The target was a flagellar protein from Oceanobacillus, possibly a single domain of it.

Target sequence: MREIVRNCRLCQESMDNSPFMLCQTCLKESEQVWNFIKKNPFVSIKDISVATEVSFEKVERMINFGKERQQRVVNRE

Starting binder sequence: SLEEEWREILEMMEEAKEIREEAREKGKEELAMEASGLYHFIKSRIEKAESPKEVIDIPLFLEFLLNMLIDEYDKLLS

Backbone model:
């Protein structure tokens, strides 16, 4: 059996036995954050952080990742 | 709508599958493994769902995961 070790893209900690780009903790937190946003689409990052108990900085990274991707596509030269 | 969100989830599953196949074709085994992981994650959620609501509550989460995968894949297309 081969183990693949990678760094989580959100928290930068090493990941063991994870098939994704996120460790298990960040994967669970991301699901909670995005599910909350789906049900509450007009909330602030602060509101999300309080409701999910995910740190403000981590919620900000989750949301900004999507914005950076979208901006790169639109504004390439 | 419930039908549109369901279709979006199936499309994301297919896109992950396509990324897996292209990564394998280019010899990018780590990316192929990550794409396979997302494909099977979505497939498992669909198969375990007792109702469409269990699946349609996570499309933003799935889109987030897929966008990370696509970001890595786009580096291969340049």
């Amino acid at each position: 059996m081969r183990e693949i070790v990678r760094n989580c893209r959100l928290c930068q900690e090493s990941m063991d036995n994870s098939p994704f780009m996120l460790c298990q903790t960040c994967l669970k937190e991301s699901e909670q954050v995005w599910n909350f946003i789906k049900k509450n689409p007009f909330v602030s990052i602060k509101d999300i952080s309080v409701a999910t108990e995910v740190s403000f900085e981590k919620v900000e990274r989750m949301i900004n990742f999507g914005k950076e991707r979208q901006q790169r596509v639109v504004n390439r030269e | 709508s419930l039908e549109e969100e369901w279709r979006e989830i199936l499309e994301m599953m297919e896109e992950a599958k396509e990324i897996r196949e292209e990564a394998r074709e280019k010899g990018k085994e780590e990316l192929a493994m990550e794409a396979s992981g997302l494909y099977h994650f979505i497939k498992s959620r669909i198969e375990k769902a007792e109702s469409p609501k269990e699946v349609i509550d996570i499309p933003l989460f799935l889109e987030f995961l897929l966008n990370m995968l696509i970001d890595e894949y786009d580096k291969l297309l340049s």

All structures and binding effects described here were computed, and none was measured.

## Mutant 1

The predicted consequence of L38V+L60I was weaker binding than the starting design, the first baseline. Binder Leu60 had rested against target Trp34, Ile37 and Lys38, whereas isoleucine reached only Trp34. Binder Val38 merely grazed target Phe20, where leucine had packed. Both β-branched replacements probably gave up useful reach.

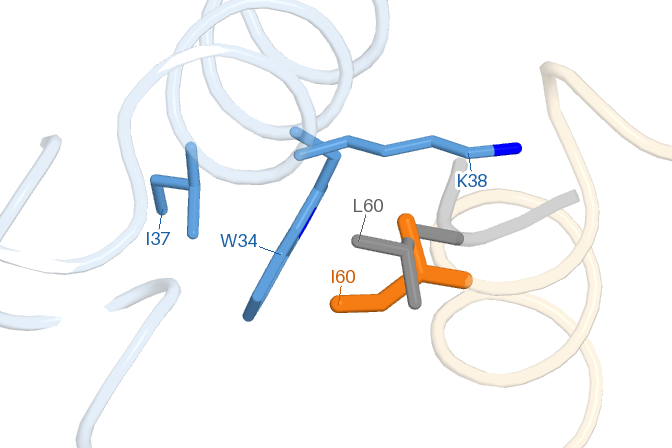
L60I beside target Trp34, Ile37 and Lys38, with the old side chain gray, the new one orange and target residues blue. Dashes in these pictures mark polar contacts in a single prediction; the text follows the consensus of the predictions, so the two can differ.

## Mutant 2

With L2D+I58L in place, the binder was predicted to outbind the baseline, and both mutations were carried forward. Position 2 made no lasting contact, and position 58 only brushed target Glu31 and Asn35 before and after. Elsewhere, binder Asp57 now met target Lys39, and binder Ile70 met target Arg69. Leucine, a better helix former than isoleucine, may have settled the binder's third helix.

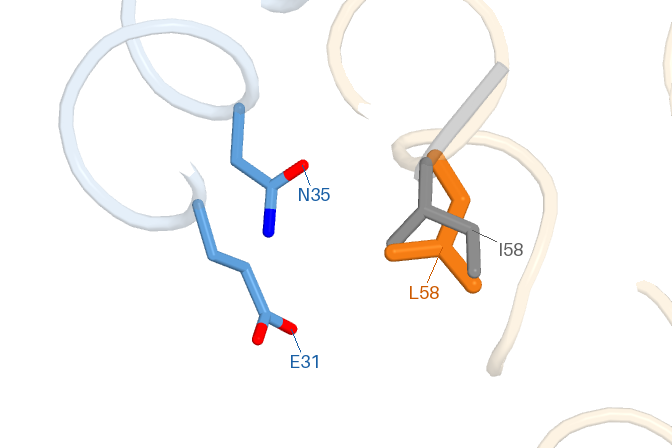
I58L near target Glu31 and Asn35.

## Mutant 3

The D74E substitution was about neutral for predicted affinity and was not kept. The longer glutamate formed a salt bridge with target Arg69, but binder Ile70 lost its packing on that arginine, perhaps cancelling the gain.

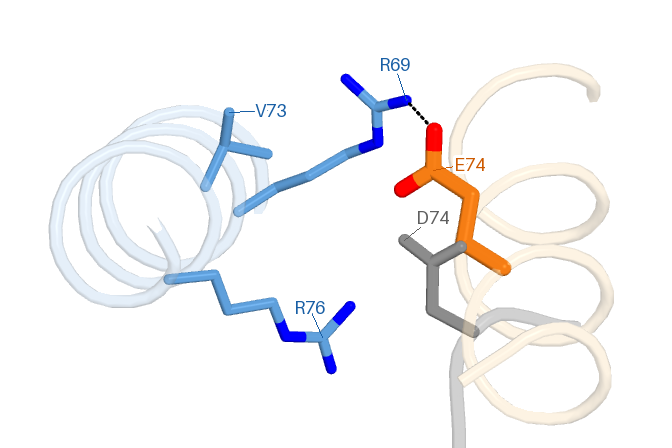
D74E with target Arg69, Val73 and Arg76.

## Mutant 4

By the model's reckoning, D57M+L62F bound about as well as the baseline, which stayed. Binder Met57 exchanged the aspartate's salt bridge with target Lys39 for packing along Lys38 and Lys39. Lysine offers a hydrocarbon stem as well as a charge, so either partner may suit it. Binder position 62 had no steady contact either way.

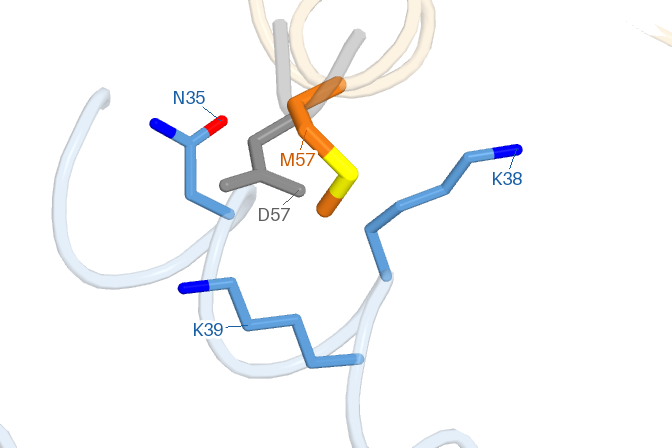
D57M with target Asn35, Lys38 and Lys39.

## Mutant 5

When E5M+F41R+L69Y was introduced, predicted binding fell sharply, and the binder could not be placed reliably. Binder Glu5 had paired with target Lys38, and binder Phe41 had packed against target Phe20, while binder Leu69 had no steady contact. Losing a charge pair and putting arginine at an aromatic contact could both have hurt.

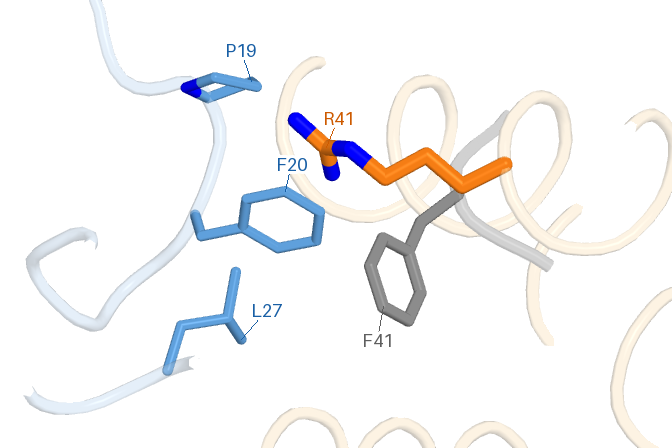
F41R laid onto the baseline's pose, near target Pro19, Phe20 and Leu27.

## Mutant 6

K53E+F61V+E72K resulted in much weaker predicted binding, with no dependable bound arrangement. Binder Phe61 had lain against target Leu27, Ser30, Glu31 and Trp34, a surface probably too broad for valine. Binder Glu72 had formed a salt bridge with target Arg9, which lysine would repel. Binder Lys53 had lacked a stable partner.

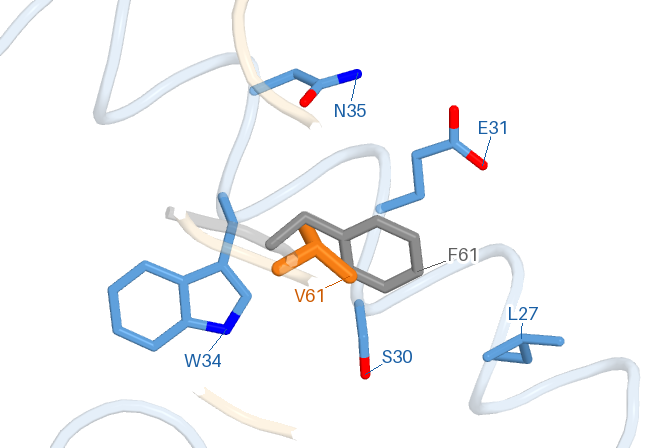
F61V laid onto the baseline's pose, among target Leu27, Ser30, Glu31, Trp34 and Asn35.

## Mutant 7

Carrying D57E+F61Y+E72G, the modelled binder fell far short of the baseline. Binder Tyr61 kept most of the ring's contacts but hydrogen-bonded to the backbone of target Leu27 instead of packing on it. Binder Glu57 and Gly72 lost the salt bridges to target Lys39 and Arg9, respectively. The new hydrogen bond apparently did not make up for these changes.

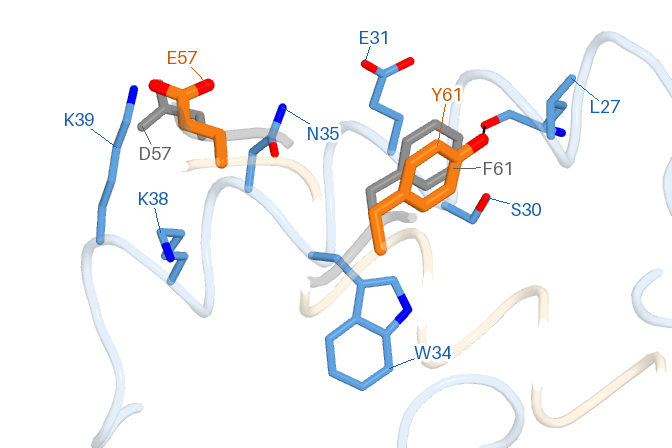
F61Y and D57E with target Leu27, Trp34, Lys38, Lys39 and their neighbours.

## Mutant 8

The G37N+R45Q pair greatly reduced predicted affinity. Binder Gly37 had only skimmed target Pro19 and Phe20, while asparagine packed on Pro19 and hydrogen-bonded to its backbone. Binder Gln45 lost the arginine's salt bridge with target Glu31. Either that loss or crowding against the target loop could have been responsible.

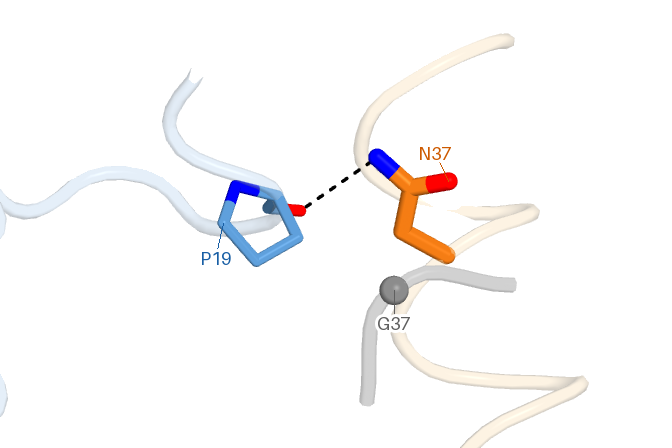
G37N against target Pro19.

## Mutant 9

The model rated E18R about level with the baseline, and it was not adopted. Neither side chain at this position in the binder's first helix engaged the target, which probably explains why reversing the charge mattered little.

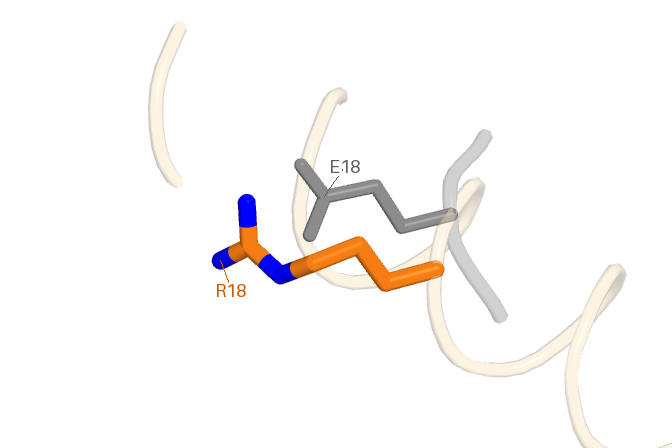
E18R, with no target residue close enough to draw.

## Mutant 10

On introducing R45Y+I70V, computed binding declined steeply and the placement became uncertain. Tyrosine could not replace the charge pairing between binder Arg45 and target Glu31, and valine shortened a side chain that had leaned on target Arg69. Both mutants lacking Arg45 fared badly, suggesting that its bridge mattered, though neither isolated it.

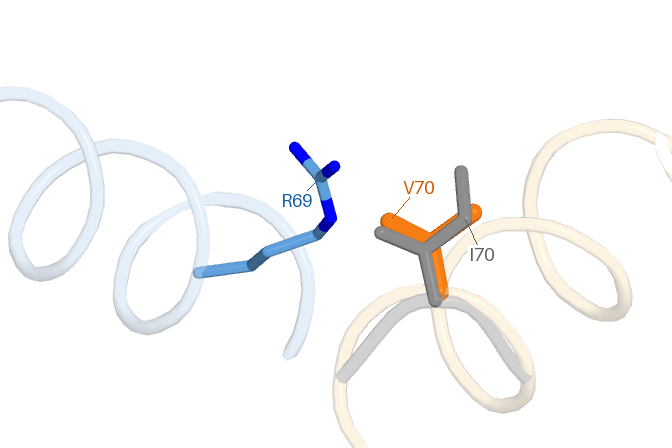
I70V laid onto the baseline's pose, beside target Arg69.

## Mutant 11

The expected effect of E22K+E29P+G37A was stronger binding, and this became the baseline. Binder Ala37 packed against target Pro19 and Phe20, which glycine had scarcely reached, while binder positions 22 and 29 stayed out of contact. Nearby, binder Glu34 gained a salt bridge with target Arg9. A methyl group filling a small gap and steadying the second helix was a plausible cause, but the other mutations may have contributed.

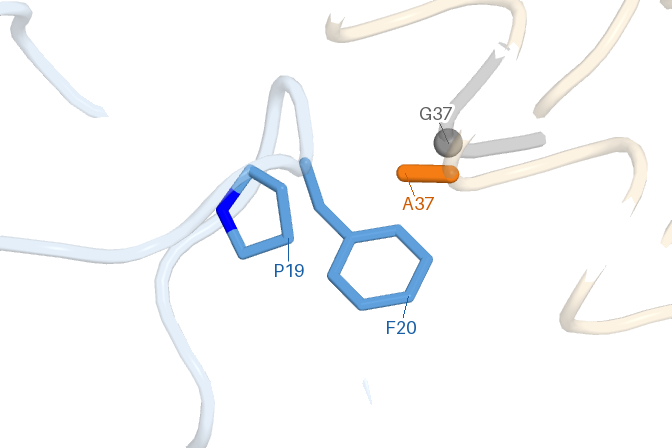
G37A against target Pro19 and Phe20.

## Mutant 12

With F61L alone, the binder was predicted to trail the baseline by a wide margin. Leucine still touched target Ser30, Glu31 and Trp34 but no longer Leu27, and binder Asp57 and Leu60 also lost contacts. Hydrophobicity without the ring's breadth seemed insufficient.

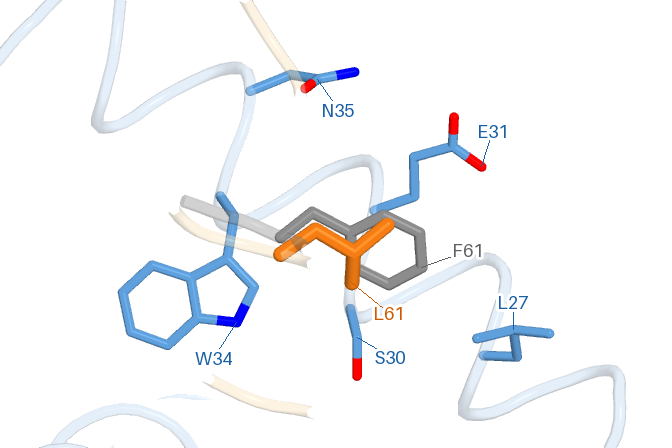
F61L among target Leu27, Ser30, Glu31, Trp34 and Asn35.

## Mutant 13

The D57M+F61L combination lowered predicted affinity. Binder Leu61 again missed target Leu27. Binder Met57 gave up the salt bridge to target Lys39 but packed along Asn35, Lys38 and Lys39. The drop was smaller than with F61L alone, so that packing may have partly compensated.

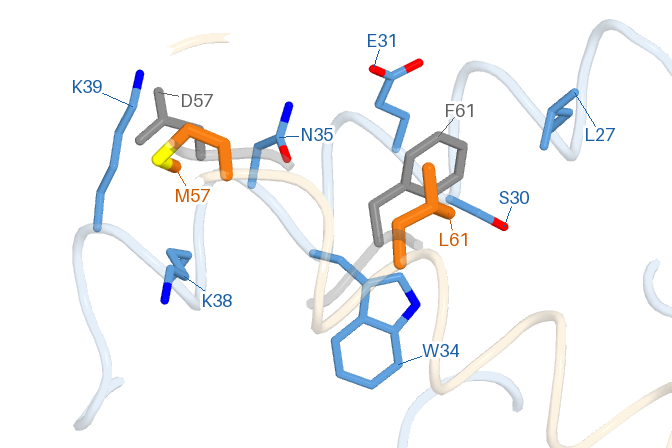
F61L and D57M with target Leu27, Trp34, Asn35, Lys38, Lys39 and their neighbours.

## Mutant 14

According to the model, F61M was a far weaker binder than the baseline. Methionine reached target Leu27, Glu31 and Trp34 but missed Ser30. Restoring contact with Leu27 was therefore not enough, and the site seemed to favor a flat, rigid ring over a flexible chain.

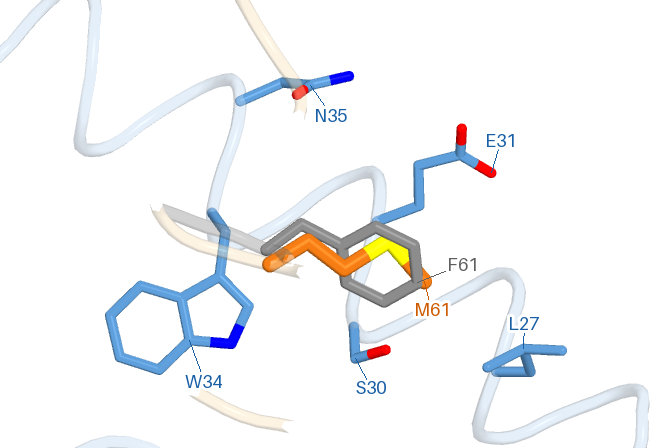
F61M among target Leu27, Ser30, Glu31, Trp34 and Asn35.

## Mutant 15

When F61Y+F64V entered the baseline, predicted binding dropped heavily and no trustworthy complex emerged. Binder Phe64 had spanned target Leu10, Ser30, Trp34, Met62 and Phe65. Valine probably left much of that largely hydrophobic patch uncovered, while tyrosine added a hydroxyl where binder Phe61 had met target Leu27.

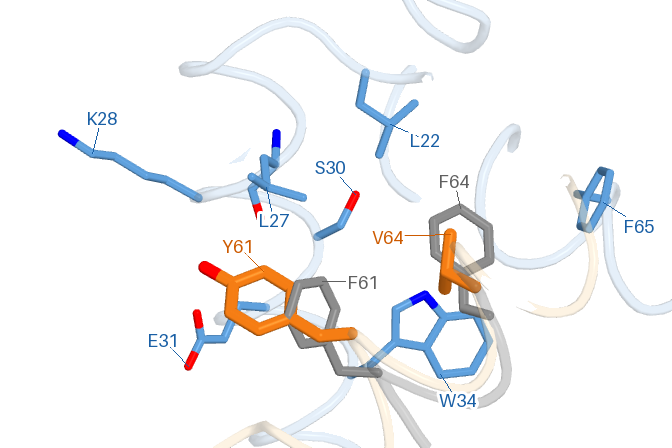
F61Y and F64V laid onto the baseline's pose, near target Leu22, Leu27, Ser30, Trp34 and Phe65.

## Mutant 16

I56S led to stronger predicted binding and was carried forward. Both side chains made only glancing contact with target Lys38, so the contacts did not explain the gain. A small polar residue may simply have suited this part of the binder's third helix.

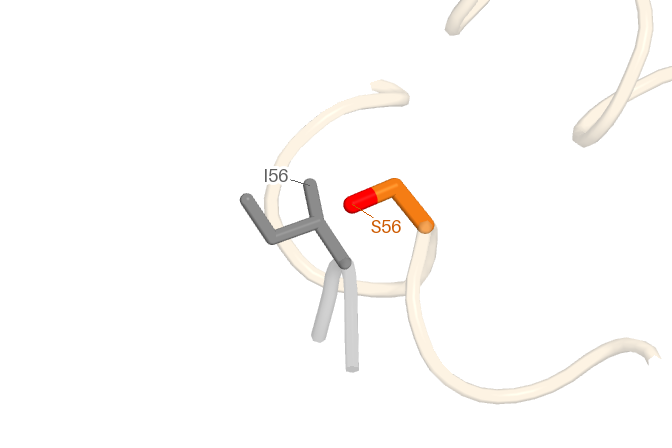
I56S, with no target residue close enough to draw.

## Mutant 17

With E34K in place, the binder was expected to bind less well than the baseline. Binder Glu34 had formed salt bridges with target Arg6 and Arg9, while lysine kept only the packing on Met21. This arginine-bearing loop apparently preferred an acidic partner.

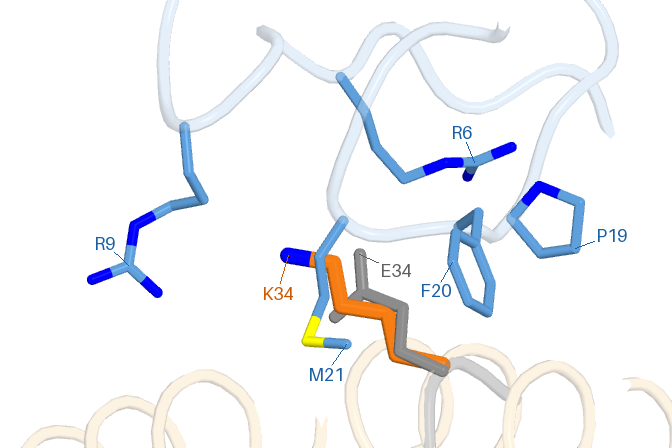
E34K with target Arg6, Arg9, Pro19, Phe20 and Met21.

## Mutant 18

The L58I reversion cut predicted affinity sharply. Either residue only brushed target Glu31 and Asn35, though neighbouring binder Asp57 lost its packing on Asn35. The effect was probably indirect, through the shape of the helix, and it suggested that Leu58 had driven the gain in mutant 2.

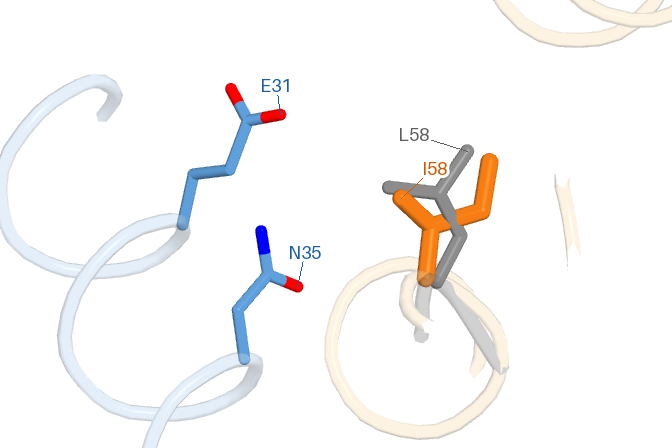
L58I near target Glu31 and Asn35.

## Mutant 19

The model judged A37M much weaker than the baseline. Methionine kept contact with target Pro19 but lost Phe20, and binder Glu34 and Leu69 both came off target Met21. The larger side chain probably pushed the binder away from this loop.

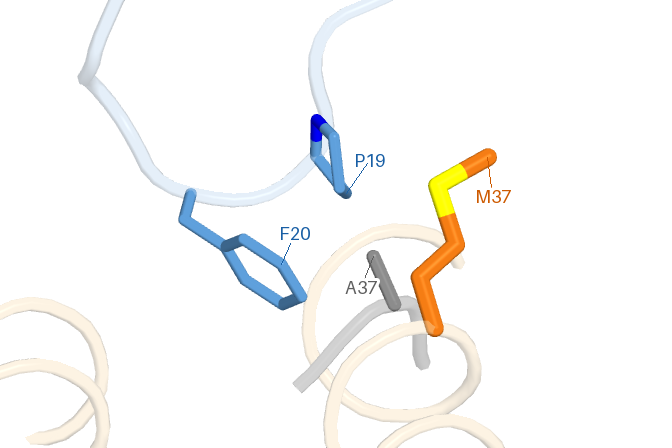
A37M beside target Pro19 and Phe20.

## Final design

The best design was mutant 16, carrying L2D+E22K+E29P+G37A+I56S+I58L. It was predicted to bind far better than the starting design, with a confidently modelled interface.

Final sequence: SDEEEWREILEMMEEAKEIREKAREKGKPELAMEASALYHFIKSRIEKAESPKEVSDLPLFLEFLLNMLIDEYDKLLS

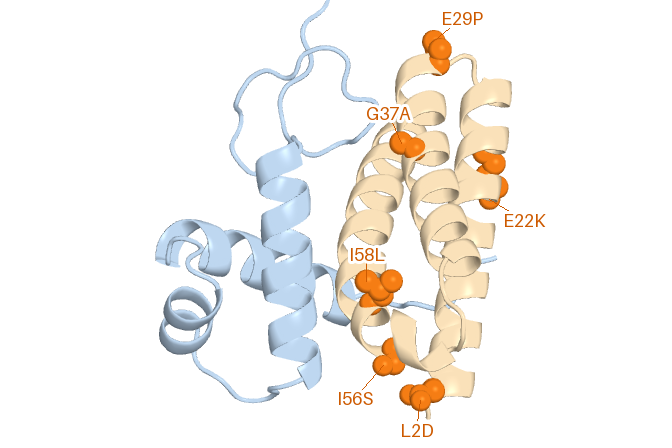
The final complex, with the target pale blue, the binder pale orange and side chains that differ from the start as orange spheres.

## What the target wants

The predictions favored a hydrophobic face on the binder's third helix, with Leu60, Phe61 and Phe64 gathered around target Trp34 and Met68 against target Met21, Leu22 and Phe65. Phenylalanine at 61 was the clearest preference: leucine and methionine each fell well short, and valine and tyrosine did poorly in combinations. Leucine was favored over isoleucine at 58, and serine over isoleucine at 56, although these positions hardly touched the target.

On the second helix, the predictions favored a small residue at binder position 37, with alanine and nearby Phe41 meeting the target's Pro19–Phe20 loop. Bulk at 37 was best avoided.

Around this core, they favored complementary charges: binder Glu34 facing target Arg6 and Arg9 and, less certainly, binder Arg45 facing target Glu31. Positions 18, 57 and 74 tolerated the changes that left the core intact, but an added salt bridge or hydrogen bond did not by itself assure better predicted binding.